Q: A histidine sits in the last helix of the target, an XRE family transcriptional regulator from Allomeiothermus silvanus. How does an antibody Fv engage it and its surroundings?

Target: MYTMAASAGQIEYHFGKFLRHIREKYKFTQEDVARIIDKSTAYVSNAENGKLGADKIAAIIEAFIDHFLS

Starting Fv: VH: QVQLVQSGAEVKKPGSSVKVSCKASGGDFRLSPFIWVRQAPGQGLEWMGRIEPVAGITNYAQKFQGRVTITADKSTTTAYMELSSLRSEDTAVYYCARAYVPTPRVKLYDWGQGTLVTVSS VL: DIQMTQSPSTLSASVGDRVTITCRASQSVSNYLAWYQQKPGKAPKLLIYKASNLQSGVPSRFSGSGSGTEFTLTISSLQPDDFATYYCQQKFGGQNTFGQGTKLEIK

The two are predicted to dock like this:
């Protein structure tokens, strides 16, 4: 059960947490994800901590999932 | 560049098992699954399953659930596919394959050379 | 399991022809559909990924289109090197089923 209507910061938090969850499930490091999406490790760390805009975190999640489905 | 080298051809009796290896060289062992596909003589491609090599997460085709086991050994960068309770219809060439993305806009897909497994009836 | 059905099973064509091969899924696979070429005695070769993306090194006469349940592979001007068997594969679900294949023969 997901948290209901949340503030903007809550959205970024949940997206970042989801990204971390799927990354850790597959035992990828943040460096691995950074390599897949062609970004810095810091960019991935910021995304997971909700420090990027929701649109950017969602794009990372999509790119990471596409890695498994392409 | 990534290369996949499979173990050699095998002849098996019905009811036995076979274990085919697929050694990867080059590329990043961690980032891509090993995928197993087979092809019976004169027939089409049949997806068998895959493994995420570090986490050990597997997915198998329903047809092979209970008979197939896919494993990976990161210390040797090798994946294995074991098929048990062999029947004559399991006679096929078995392929391993991997995908990896050297850059965001390029996807490479490498296949092993194939391993013929013959099950005599 | 998601069933993938290709048509036609066999296609006879001449060099220079435009050919179209179709692949239909039993349920939506979004755009997670790949096309492969296979020649006798060889492993398959990826042509198209995610329905419409041309793999590096594949000639531009190959193209893919479609989404959801219907997909096409088109060769705009058939060359001698293109006589082979073609397979679609869905990659949407946990099981990544292939179509049964289309054999492209010289007329």
């Amino acid at each position: 059960m997901y948290t209901m209507a949340a503030s903007a910061g809550q959205i970024e938090y949940h997206f970042g947490k989801f990204l971390r969850h799927i990354r850790e499930k597959y035992k990828f490091t943040q460096e691995d994800v950074a390599r897949i999406i062609d970004k810095s490790t810091a960019y991935v760390s910021n995304a997971e901590n909700g420090k990027l805009g929701a649109d950017k975190i969602a794009a990372i999640i999509e790119a990471f999932i596409d890695h498994f489905l392409s | 560049q990534v290369q996949l080298v499979q173990s050699g051809a095998e002849v098996k009796k019905p009811g036995s098992s076979v274990k085919v290896s697929c050694k990867a060289s080059g590329g990043d062992f961690r980032l891509s699954p090993f995928i197993w596909v087979r092809q019976a003589p004169g027939q089409g491609l049949e997806w068998m399953g895959r493994i995420e090599p570090v986490a050990g997460i597997t997915n198998y085709a329903q047809k092979f659930q209970g008979r197939v086991t896919i494993t990976a050994d990161k210390s040797t960068t090798t994946a294995y596919m074991e098929l048990s309770s062999l029947r004559s219809e399991d006679t096929a060439v078995y392929y391993c394959a991997r995908a990896y993305v050297p850059t965001p806009r390029v996807k490479l897909y490498d296949w092993g050379q194939g391993t013929l497994v013959t099950v005599s009836s | 399991d998601i069933q993938m059905t290709q048509s036609p099973s066999t296609l006879s064509a001449s060099v220079g022809d435009r050919v179209t091969i179709t692949c239909r899924a039993s349920q939506s696979v979004s755009n997670y559909l790949a096309w492969y070429q296979q020649k006798p005695g060889k492993a398959p070769k990826l042509l198209i990924y995610k329905a419409s993306n041309l793999q590096s090194g594949v000639p531009s006469r190959f193209s893919g289109s479609g989404s959801g349940t219907e997909f096409t592979l088109t060769i705009s001007s058939l060359q001698p090197d293109d006589f082979a068997t073609y397979y679609c594969q869905q990659k949407f679900g946990g099981q990544n089923t292939f179509g049964q294949g289309t054999k492209l023969e010289i007329k």

A: The heavy chain's CDR-H1 meets that residue, His67, along with Phe28, Asp32 and Arg35, while the light chain covers Asp66, Leu69 and Ser70. All structures and binding effects here are computed, not measured. H: and L: mark heavy and light chain residues, numbered sequentially along each chain; unprefixed residues are the target's.

Q: Any binding benefit from H:R30L + H:I57T + L:Y32K?

A: None; it's a predicted liability. H:Arg30 forms a salt bridge with Asp32 and hydrogen-bonds to the Lys27 backbone, which leucine's side chain cannot do. H:Ile57 rests on Lys25 and Tyr26, and L:Tyr32 hydrogen-bonds to Asp66. The variant has no reliable pose, so its contacts are unknown.

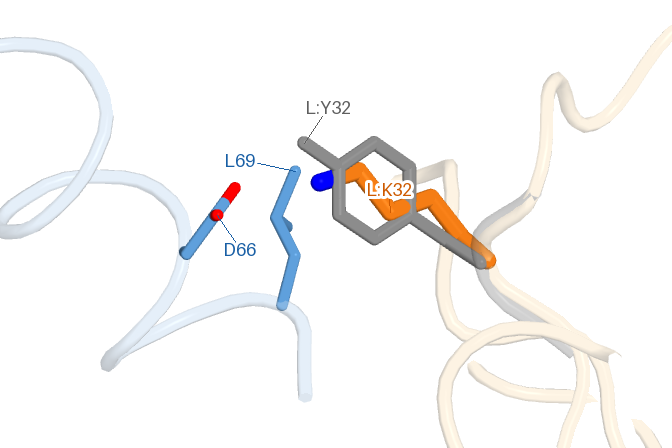
L:Y32K overlaid near Asp66 and Leu69, with the old side chain gray, the new one orange and target residues blue. In every panel, a dashed line is a polar contact in that particular model; only those that persist from model to model count as bonds in the text.

Q: Does H:R30Y + H:A55V + L:F92D weaken the interaction?

A: Yes, severely in the prediction, leaving no dependable pose. The Asp32 salt bridge goes again, valine may crowd H:Ala55's spot against Tyr26 and Lys27, and aspartate puts charge where L:Phe92 grazes the hydrophobic Leu69.

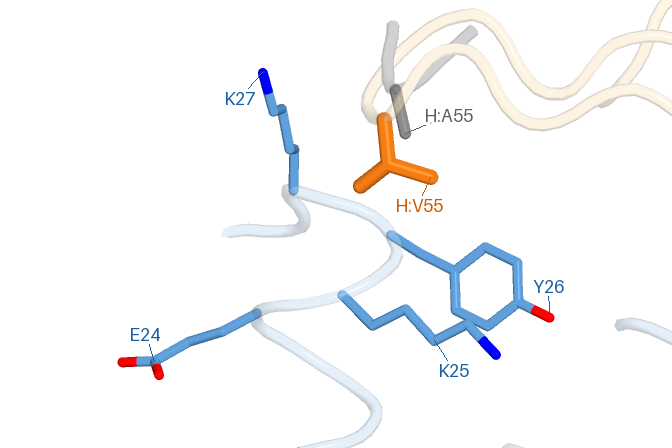
H:A55V overlaid near Lys25, Tyr26 and Lys27.

Q: If the best design so far acquires L:K91D, which way would binding move?

A: Probably nowhere; it's predicted to stay flat, so the edit is dropped. Either side chain lies against Ser70, suggesting charge matters little here. Elsewhere, the heavy chain trades contacts at Lys25 to Lys27 for new ones at His67 and Ser70.

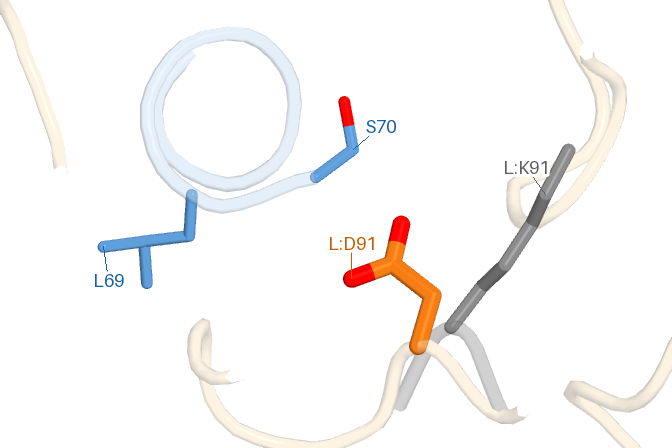
L:K91D beside Leu69 and Ser70.

Q: Is H:R30G + H:L31A + H:S32D worth synthesizing for tighter binding?

A: No, it's expected to bind far worse, and its placement is uncertain. Besides losing the arginine, CDR-H1 loses most of the leucine side chain nestled against Phe28, Asp32 and Arg35. It also gains a charge where H:Ser32 skims His67.

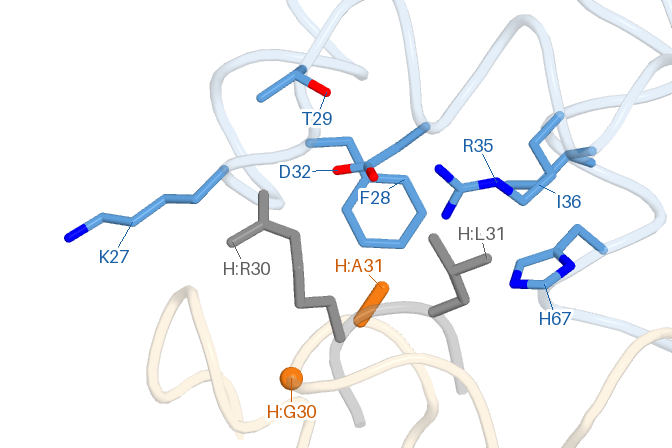
H:L31A and H:R30G overlaid near Phe28, Asp32, Arg35 and His67.

Q: Say what H:E52Y + H:I57W + L:K50N does to the interaction.

A: It loosens the modelled interaction greatly, and no clear pose emerges. H:Glu52 and H:Ile57 already touch Tyr26, so large rings may not fit. Neutral asparagine also forfeits L:Lys50's salt bridge with Asp66.

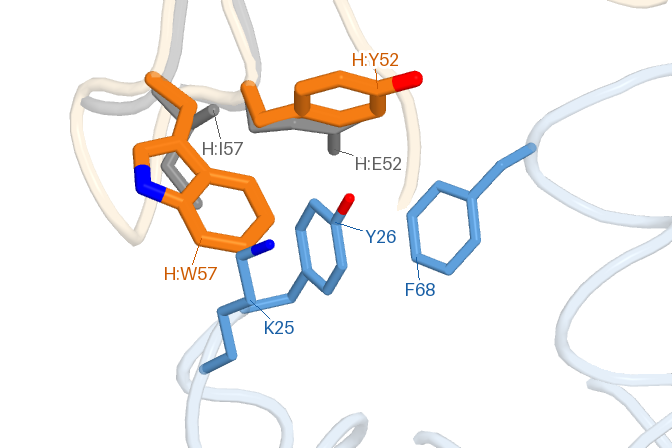
H:I57W and H:E52Y overlaid near Lys25, Tyr26 and Phe68.

Q: Any benefit from H:A55E + H:P104I + L:F92N?

A: None; it's a large predicted liability, with no trustworthy pose. Glutamate adds bulk and charge against Tyr26 and Lys27. H:Pro104 only brushes Ile37, as L:Phe92 does Leu69, though losing proline may relax CDR-H3. The contacts don't single out a cause.

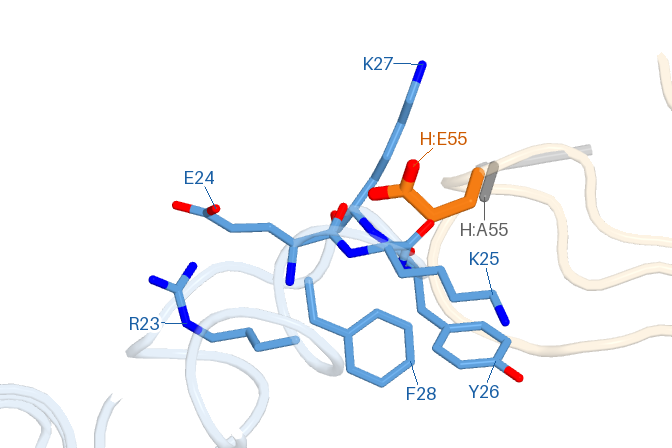
H:A55E overlaid near Tyr26, Lys27 and Phe28.

Q: Does H:K107L + L:Y32N + L:K91I weaken binding?

A: Yes, sharply by prediction, and the pose is unresolved. Both lysines lie against the polar, terminal Ser70, which may disfavor hydrophobic replacements. Asparagine is probably too short to reproduce L:Tyr32's contacts with Asp66 and Leu69.

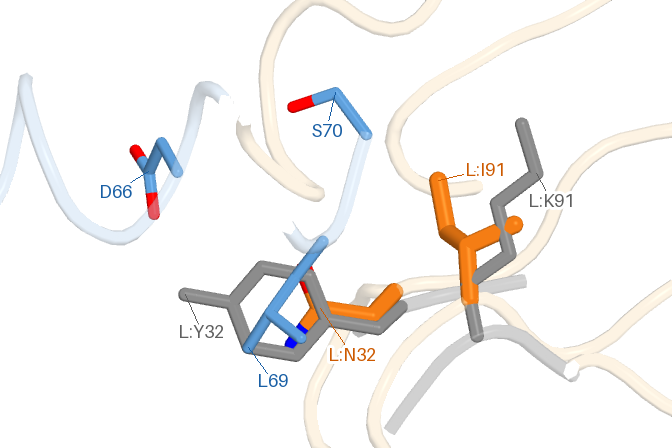
L:Y32N and L:K91I overlaid near Asp66, Leu69 and Ser70.

Q: Where would binding move with H:R30S + H:A55P + H:R105K?

A: Far downward, the predictions suggest, with no settled pose. Serine cannot replace the salt bridge to Asp32, and proline may distort CDR-H2 beside Tyr26. H:Arg105 has no steady target contact to lose.

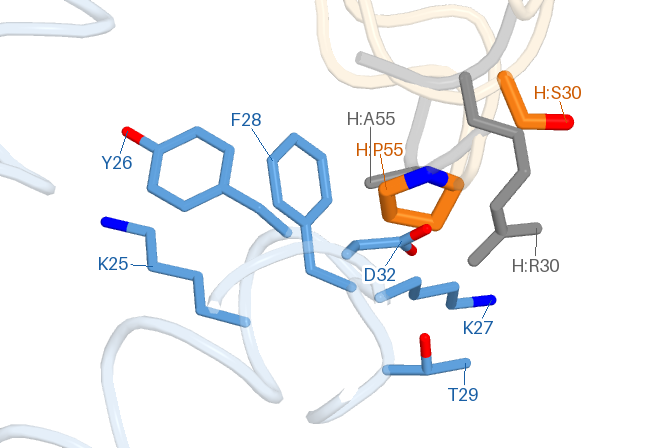
H:A55P and H:R30S overlaid near Tyr26, Lys27 and Asp32.

Q: Is H:R30G alone worth making?

A: No, it's predicted to bind far worse. Removing the side chain that engages Asp32 and the Lys27 backbone is enough to leave the pose undefined. Glycine may also make the loop floppier, but every variant lacking this arginine fares worse, which points to its long, positive side chain.

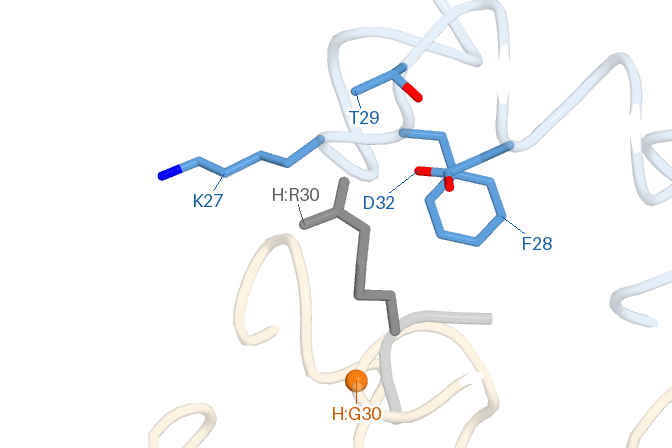
H:R30G overlaid near Lys27, Phe28 and Asp32.

Q: What does H:I35F + H:A55N + H:K107R do?

A: It tightens the predicted interaction and becomes the best design so far. H:Asn55 hydrogen-bonds to Tyr26's backbone, which alanine's methyl cannot. H:Arg107 grazes His67, whereas the lysine lay against Ser70, and H:35 makes no steady target contact either way. Nearby, H:Pro33 and H:Glu52 engage His67, and H:Val54 meets Phe28. No edit can take sole credit.

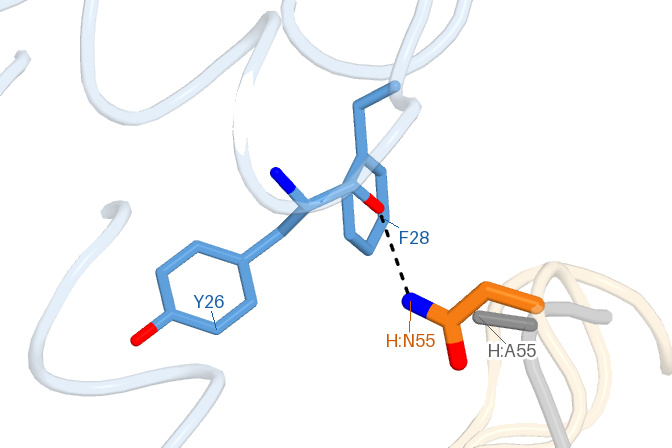
H:A55N beside Tyr26 and Phe28.

Q: Any benefit from adding H:R50D?

A: None; it's a major computed liability, without a credible pose. In the best design so far, H:Arg50 lies against Phe68 and hydrogen-bonds to the backbone of His67, Phe68 and Ser70. Carbonyls at a helix's end suit a positive hydrogen-bond donor, so a short, negative aspartate is probably a mismatch.

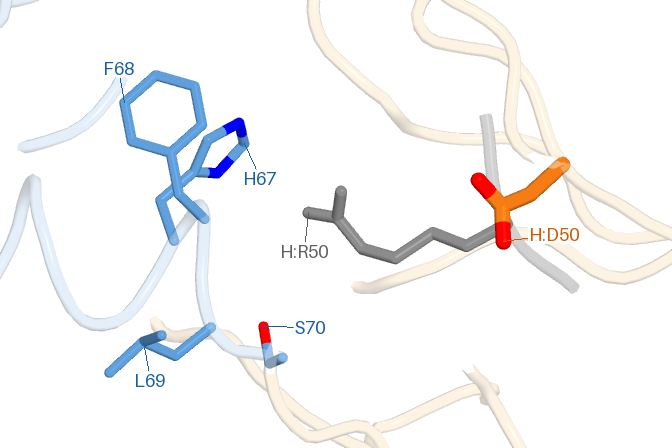
H:R50D beside His67, Phe68, Leu69 and Ser70.

Q: Does H:E52V + H:P104G + H:Y109D weaken the interaction?

A: Yes, it's predicted to. H:Val52 touches Phe68 but gives up glutamate's Phe28 contact and His67 hydrogen bond. In CDR-H3, H:Pro104's contact with Asp38 and H:Tyr109's with Ser70 disappear, though H:Tyr100 reaches His67.

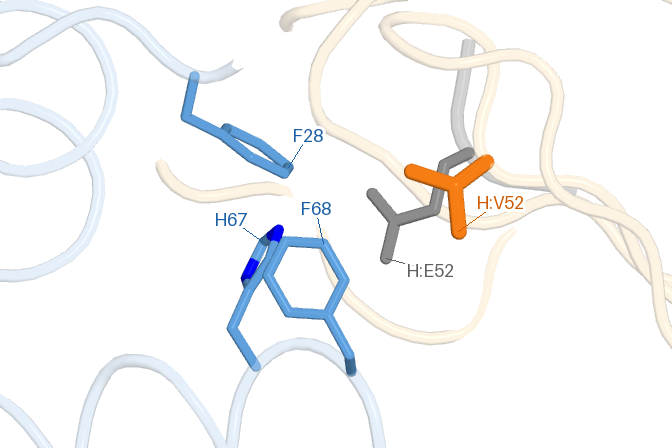
H:E52V beside Phe28, His67 and Phe68.

Q: Which way would binding move with only H:E52V?

A: Upward, by prediction, making this the best design so far. Valine loses the His67 hydrogen bond but sits against both Phe28 and Phe68, and H:Leu31 and H:Pro33 also reach Phe68. This aromatic patch seems to prefer a compact hydrophobic group to a carboxylate. The previous variant's setback therefore probably comes from one or both CDR-H3 edits.

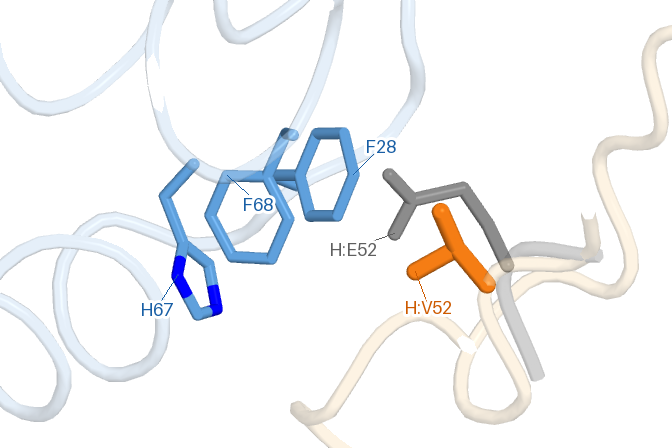
H:E52V on its own, with Phe28, His67 and Phe68.

Q: Is H:V101P + H:P102A + L:N96H worth synthesizing?

A: No, it's predicted to bind worse. H:Pro101 keeps valine's Ile36 contact and swaps Arg35 for His67, while L:His96 presses closer to Ser70 than asparagine does. H:Ala102 loses proline's faint touch on Arg35, and H:Pro33 leaves Phe68. These small shifts don't clearly explain the drop.

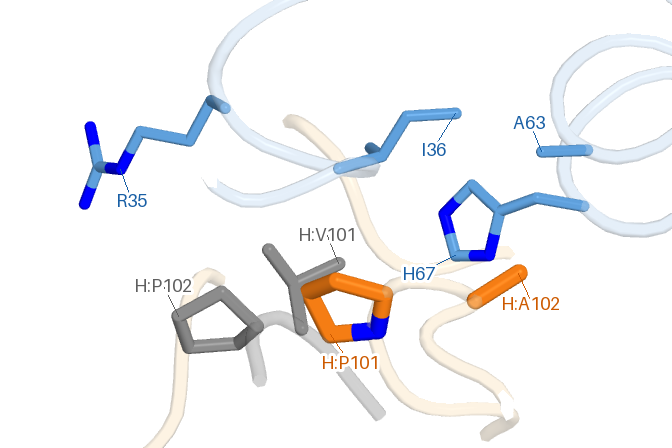
H:V101P and H:P102A beside Arg35, Ile36, Ala63 and His67.

Q: Say what H:V101P + L:G93N + L:N96H does.

A: It tightens the modelled interaction, and the edits are kept. H:Pro101 holds Ile36 and releases Arg35, while L:Asn93 and L:His96 only skim Leu69 and Ser70, like their predecessors. Along CDR-H3, H:Tyr100 gains a backbone hydrogen bond to His67, H:Pro102 meets His67, and H:Thr103 meets Ile37. Adjacent prolines may brace the loop, but this variant differs from the previous one at both H:102 and L:93, so that remains an inference.

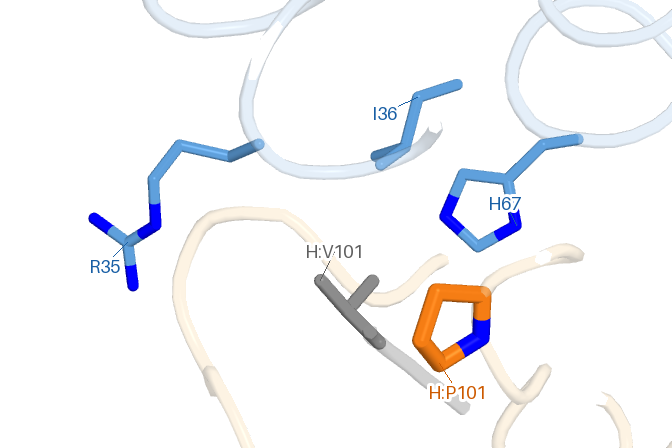
H:V101P beside Arg35, Ile36 and His67.

Q: Which design is best overall?

A: That last variant, carrying H:I35F + H:E52V + H:A55N + H:V101P + H:K107R + L:G93N + L:N96H. It has a confidently modelled interface and is predicted to bind far better than the start.

Final Fv: VH: QVQLVQSGAEVKKPGSSVKVSCKASGGDFRLSPFFWVRQAPGQGLEWMGRIVPVNGITNYAQKFQGRVTITADKSTTTAYMELSSLRSEDTAVYYCARAYPPTPRVRLYDWGQGTLVTVSS VL: DIQMTQSPSTLSASVGDRVTITCRASQSVSNYLAWYQQKPGKAPKLLIYKASNLQSGVPSRFSGSGSGTEFTLTISSLQPDDFATYYCQQKFNGQHTFGQGTKLEIK

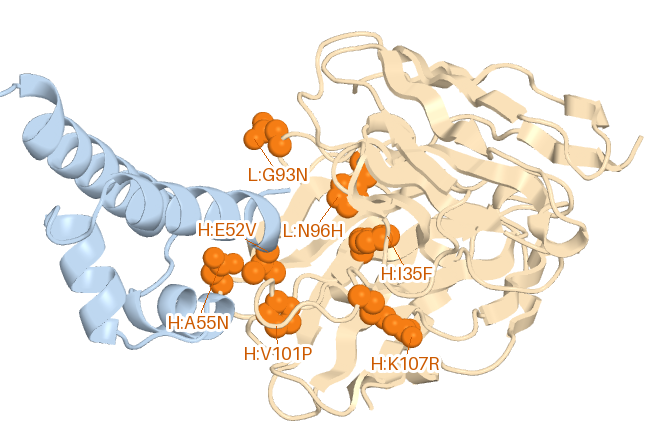
The final complex, with the target pale blue, the binder pale orange and side chains that differ from the start as orange spheres.

Q: What does this target want from a binder?

A: The predictions favor arginine at H:30 for Asp32, arginine at H:50 for the target's C-terminal backbone, and a compact hydrophobic residue at H:52 between Phe28 and Phe68. Single edits support those choices.

With less direct evidence, they favor H:Leu31 against Arg35 and Phe68, H:Asn55 bonding to Tyr26's backbone, and prolines at H:101 and H:102 covering Ile36, Ala63 and His67. H:Asp28 pairs with Arg35, L:Lys50 with Glu62 and Asp66, and L:Tyr32 hydrogen-bonds to Asp66. L:91 tolerates either charge.

Above all, the predictions argue against replacing either key arginine. More tentatively, since these edits come in groups, they disfavor large rings at H:52 and H:57, shortening L:Tyr32, and stripping CDR-H3 of its prolines or H:Tyr109.